Designing a minibinder against a phage tail protein

The target is a phage tail protein: MAVKIEGMAALQANIQKLANQVAPKAAAKAINKVARSAIKNGTKNVSKEIHVPAKLIRKRTRLSQKATANRPVAKIRVDRRNLPLIRLLENPRRTMRASKGQIRIGKYQIQRGFIQTLANGRKHVMQRQGKERYSIDVVKIPLSRPLTTAFHNELKDYSSQIKVELTRELSDILKK

The starting minibinder is: QPHPADEGLSPDEQYRRRLARLAAQDERDLANEAEDLRTGSFTDPEARRPLMALVITPGGNPGEPEMEEE

Predicted structure:
Amino acid sequence: MAVKIEGMAALQANIQKLANQVAPKAAAKAINKVARSAIKNGTKNVSKEIHVPAKLIRKRTRLSQKATANRPVAKIRVDRRNLPLIRLLENPRRTMRASKGQIRIGKYQIQRGFIQTLANGRKHVMQRQGKERYSIDVVKIPLSRPLTTAFHNELKDYSSQIKVELTRELSDILKK
Amino acid sequence: QPHPADEGLSPDEQYRRRLARLAAQDERDLANEAEDLRTGSFTDPEARRPLMALVITPGGNPGEPEMEEE
Repeated sequence: MAVKIEGMAALQANIQKLANQVAPKAAAKAINKVARSAIKNGTKNVSKEIHVPAKLIRKRTRLSQKATANRPVAKIRVDRRNLPLIRLLENPRRTMRASKGQIRIGKYQIQRGFIQTLANGRKHVMQRQGKERYSIDVVKIPLSRPLTTAFHNELKDYSSQIKVELTRELSDILKK
Repeated sequence: QPHPADEGLSPDEQYRRRLARLAAQDERDLANEAEDLRTGSFTDPEARRPLMALVITPGGNPGEPEMEEE
């Protein structure tokens, strides 16, 4: 019994030693895998929530700093700028309907919507925001809250996720 | 509310000034997006306004990543 306890303690110490000496690369890989999974899942979840193609959401996220053996820190940067509604028409299969002062694109229906080509040659869906003629704006999809909530949810238990992934990485190393 | 610089102008001129401002903003947004794609990084201070950064460390805060921006 004491031998088994001592053997288990020695095994645990060997795992810690590998993590401290051999596995800085494995820790970095685990951290980066968790970061990339969060980007993938966060992108998918926002896309489903706000009915925007995942491709357009994915462009808003970057693994801006990869974890390395010498710096086991990953950073995800997320551009939360609103998305011009016109961007949904980049998919040629998606159609726009214009009828009686409305624009409809996918699940978005814009009251008092119209198409305007700006001086730079770019088209946008526009909307009158008030009763004054000048009260127009480019229609954009809000991204700040969906992106913030989705990544918060994906990363709320990232420490546990890193432990799982590190264990897998160390197990793979020990099998070789 | 009309833009302060447009007060007193005709409705047609106010509308044209609004369109010009919207076009200028569209050009800035496009340029910022292109720069972010080209660099692969959101570290440019001028492009940083609506950025959110999440920091992932092995000993990080339980349940919540750090955020560098609003």

Nothing here is measured in a lab: the structures and the effect of each substitution are all computed predictions.

What does Glu70Gly do at the binder's C-terminus? It is predicted to be tolerated, and the starting design remains the running best. Neither residue keeps steady contact with the target, so there seems to be little to lose.

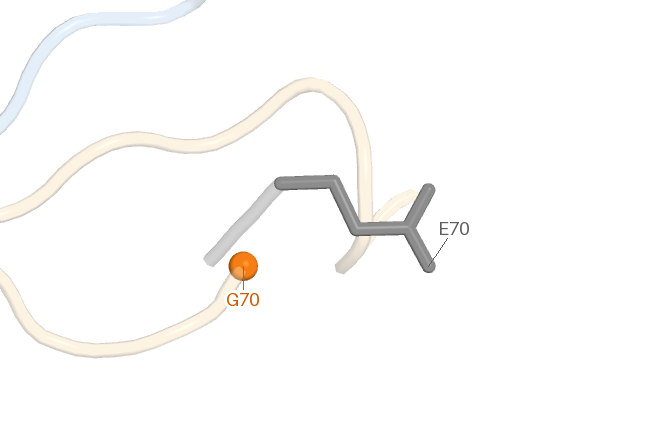
Glu70Gly, with the old side chain in gray and the new residue in orange; target residues, blue in close-ups, are too distant to appear. The close-ups each come from a single predicted structure, whose polar contacts are dashed; the text follows the consensus of the predictions, so the two can differ.

Does a charge in the binder's helix, Leu37Glu, make a difference? The variant scores level with the running best and is set aside. Leucine only grazes the target's Arg62, and glutamate, though opposite in charge to that arginine, finds no lasting partner.

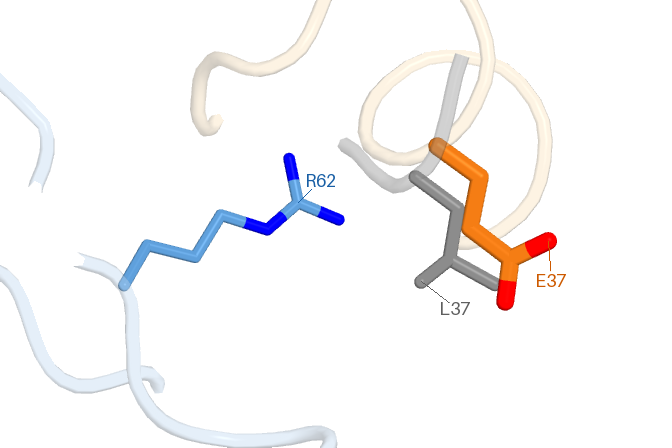
Leu37Glu beside the target's Arg62.

What about Phe42Glu, in the loop after the helix? It is predicted to be neutral and is not kept. Phenylalanine rests against the target's Arg62, Arg77, Val78 and Asp79, whereas glutamate forms a salt bridge with Arg77. The charge pair may make up for the lost packing.

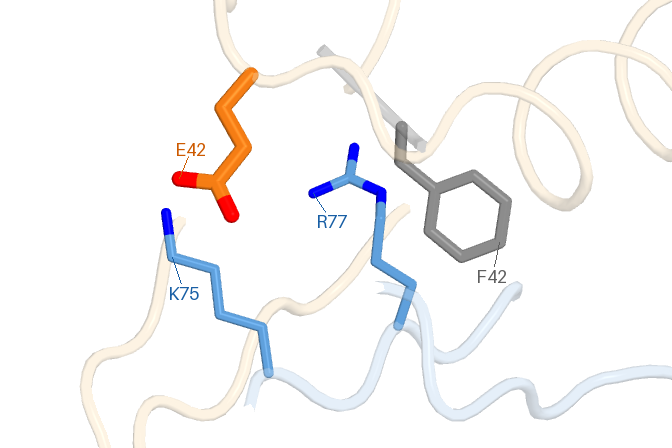
Phe42Glu with the target's Lys75 and Arg77.

How does the helix take Asp26Gln? This substitution is predicted to be damaging and is dropped. Aspartate nestles against the target's Leu118, Arg122 and His124, hydrogen bonds to Asn120 and His124, and forms a salt bridge with Arg122. The longer, uncharged glutamine keeps the hydrogen bonds but loses the salt bridge and the Leu118 contact, suggesting that charge and fit matter here.

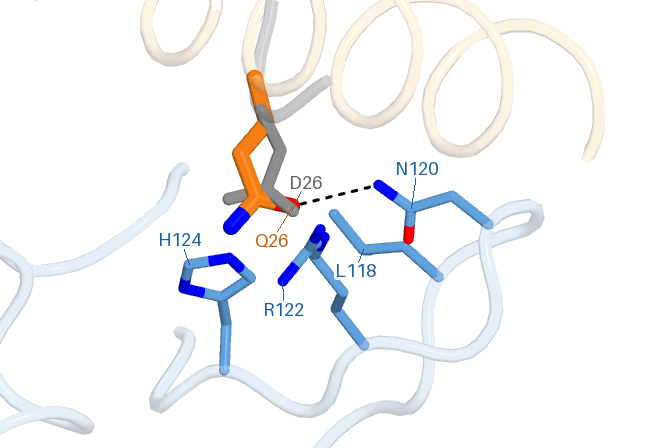
Asp26Gln among the target's Leu118, Asn120, Arg122 and His124.

What happens with Tyr15Arg, earlier in the helix? It scores about the same as the running best, which stands. Both side chains lie against the target's Arg133 and Ile136. Arginine adds a hydrogen bond to the backbone of Arg133 but also brings like charges together, and these effects may cancel.

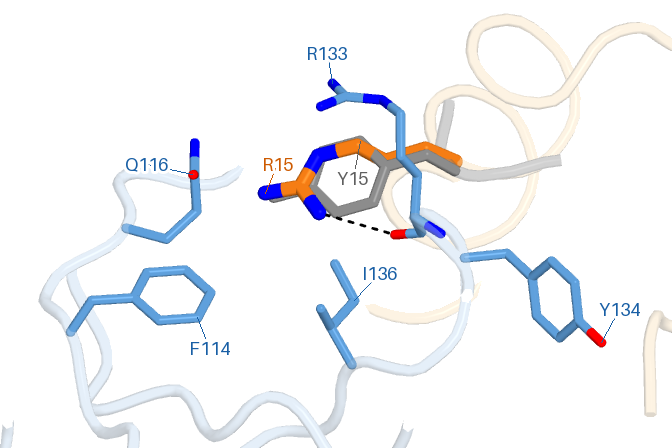
Tyr15Arg near the target's Arg133, Tyr134 and Ile136.

Does a larger ring in the loop, Phe42Trp, change anything? It is predicted to be tolerated, with no gain to carry forward. Tryptophan still touches the target's Arg77 and Asp79, but not Arg62 or Val78. Together with the glutamate result, this suggests an undemanding position.

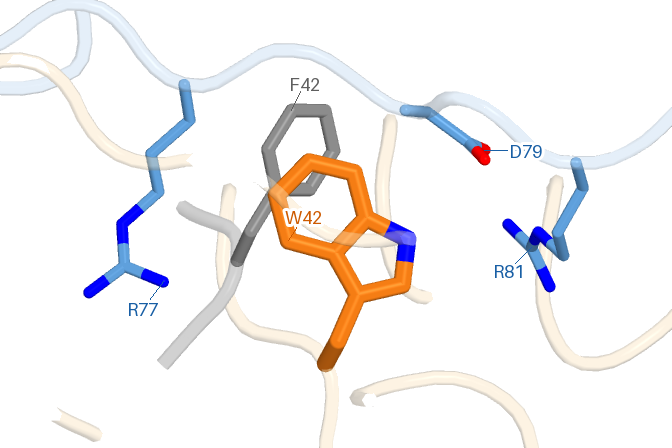
Phe42Trp with the target's Arg77, Asp79 and Arg81.

How does Leu51Arg fare in the binder's strand? It is expected to bind about as well and is left behind. Leucine's contact with the target's Asp79 gives way to a positive charge near the target's Arg81, and the binder's Glu68 loses its salt bridge to the target's Lys75. The contacts do not explain why this costs nothing evident.

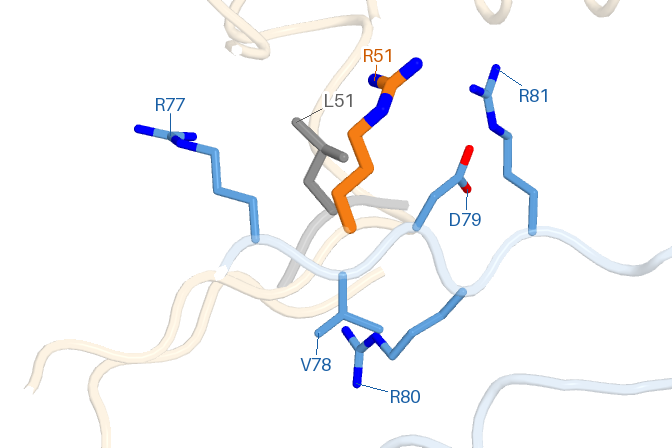
Leu51Arg alongside the target's Arg77 through Arg81.

What comes of removing a hydroxyl with Tyr15Phe? The variant scores on a par with the running best and is not adopted. The ring still lies against the target's Arg133 and Ile136, so the hydroxyl appears dispensable in this design. The binder's Glu68 again loses its salt bridge.

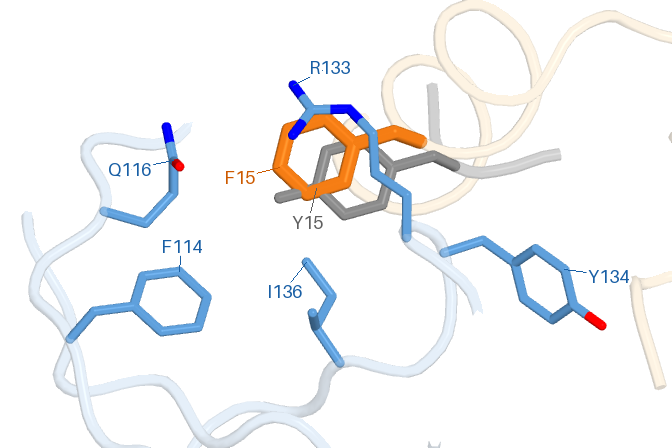
Tyr15Phe near the target's Gln116, Arg133 and Ile136.

What does Asp36Pro do late in the helix? It is predicted to be tolerated, leaving the running best unchanged. Aspartate forms a salt bridge with the target's Arg81 but also sits near the target's negative Asp79. Proline makes no steady contact, so it may shed attraction and repulsion in similar measure.

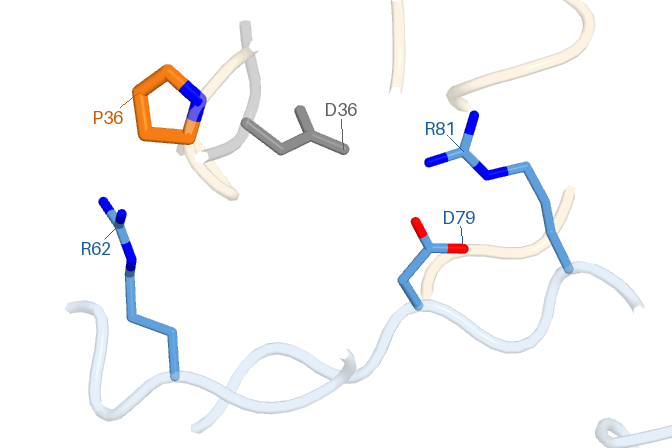
Asp36Pro with the target's Arg62, Asp79 and Arg81.

And a proline next door, Leu37Pro? This round also scores level, so the starting design stays. A glancing contact with the target's Arg62 is replaced by a backbone hydrogen bond to its Arg77, while the binder's Asp36 loses both its favorable and unfavorable charge pairings. Proline usually strains helices, but perhaps matters less near this one's end.

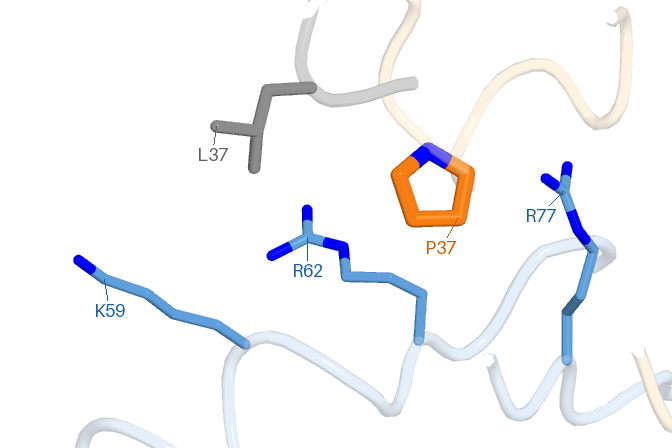
Leu37Pro with the target's Lys59, Arg62 and Arg77.

What is the effect of Gln14Phe, near the start of the helix? The variant is expected to be a weaker binder and is discarded. Either side chain leans on the target's Tyr134, which the binder's Tyr15 now touches too. However, the binder's Pro2 and Arg18 stop packing against the target's Tyr134 and Ile136, respectively, and its Asp29 loses a salt bridge to the target's Lys140. The bulky ring may disturb how the helix sits.

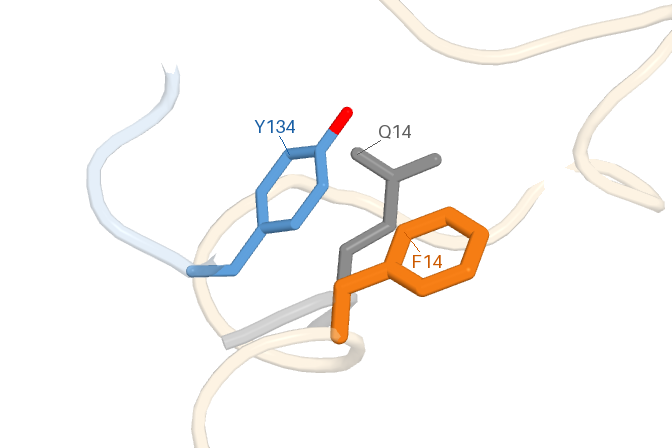
Gln14Phe beside the target's Tyr134.

How does Gly63Tyr play out in the binder's tail? It is predicted to be advantageous, and this variant becomes the running best. Glycine shares a backbone hydrogen bond with the target's Lys156, while tyrosine has no steady partner. The binder shifts: its Asp36 backbone now hydrogen bonds to the target's Arg62 and its Ala47 meets the target's Asp79, while some strand and tail contacts disappear. Any benefit seems indirect, since tyrosine's own contacts do not explain it.

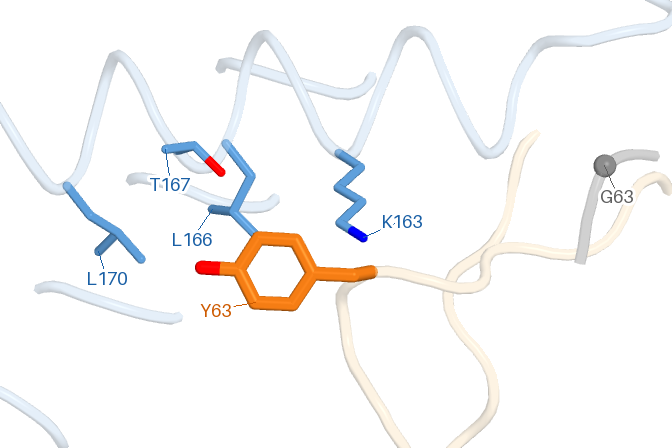
Gly63Tyr with the target's Lys163, Leu166, Thr167 and Leu170.

With Tyr63 in place, what does Ala53Val do in the strand? It scores below the running best, so alanine stays. Alanine only brushes the target's Ala74, Lys75 and Tyr158, whereas valine presses against Lys75 and Arg77, and the binder moves. Valine generally suits strands, but its branched side chain may be too bulky here.

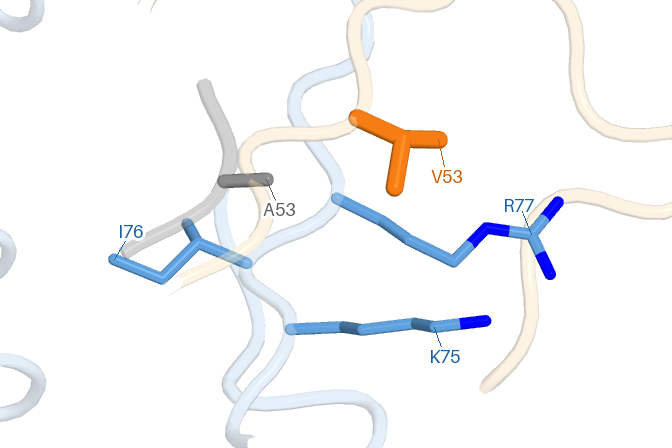
Ala53Val alongside the target's Lys75, Ile76 and Arg77.

What about Val55Met, further along the strand? It scores above the running best and is carried forward with Tyr63. Both valine and methionine rest on the target's Val73. The longer, more flexible side chain may fit that surface more comfortably, though the contacts show no clear reason for the gain.

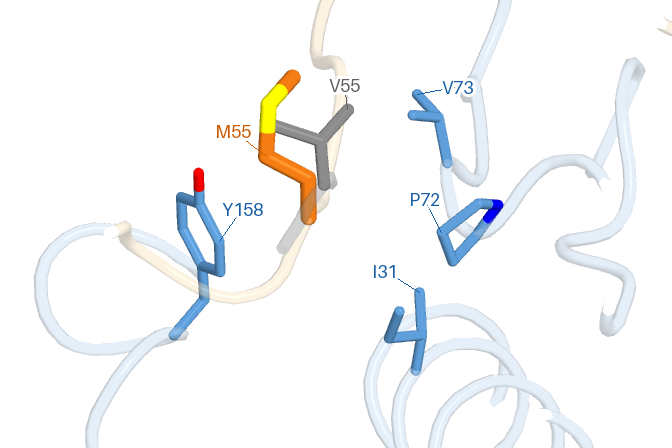
Val55Met near the target's Ile31, Pro72, Val73 and Tyr158.

How does the helix respond to Asp36Phe? The variant is expected to be a stronger binder and becomes the running best. Aspartate sat near the target's Arg62, Asp79 and Arg81; phenylalanine spreads across Arg60, Thr61, Arg62, Arg77, Val78 and Asp79. As the binder resettles, its Tyr15 gains a hydrogen bond to the target's Gln116, and its Asp29 a salt bridge to the target's Arg81, though its loop loses contacts with the target's Arg62. Even charged residues offer carbon-rich surfaces for a ring to cover. Since proline also removed the charge, without benefit in the starting design, added packing is the likelier explanation.

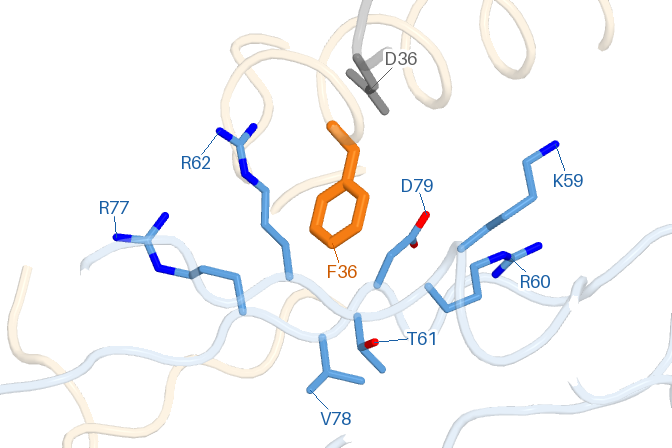
Asp36Phe with the target's Lys59 through Arg62 and Arg77 through Asp79.

The best design overall combines Gly63Tyr, Val55Met and Asp36Phe, and scores far above the start: QPHPADEGLSPDEQYRRRLARLAAQDERDLANEAEFLRTGSFTDPEARRPLMALMITPGGNPYEPEMEEE

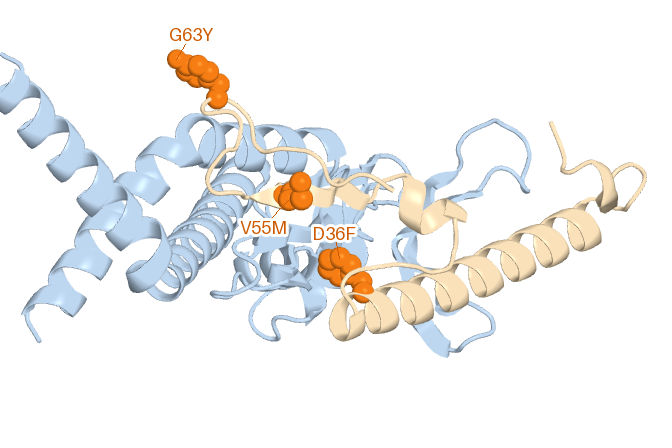
The final complex, with the target in pale blue, the binder in pale orange and the side chains that differ from the start as orange spheres.

For this target, the predictions favor a helix and a strand working together. The binder's strand pairs with the target's backbone at Val78, Ile76 and Ala74, and its hydrophobic Met52, Leu54 and Ile56 cover a patch that includes the target's Phe151, Leu155 and Tyr158. The helix lays Tyr15, Leu19 and Leu22 against the target's Ile136 and offers Asp12, Asp29 and Glu33 to basic target residues. Apart from Tyr15, these roles rest on the modelled structure alone.

Among the binder positions varied, the predictions favor a short acidic side chain at 26, an aromatic ring at 36, methionine at 55 and, for unclear reasons, tyrosine at 63. They argue against glutamine at 26, phenylalanine at 14 and valine in place of the small alanine at 53. Positions 15, 37, 42, 51 and 70 accept the replacements tried in the starting design, without a predicted gain.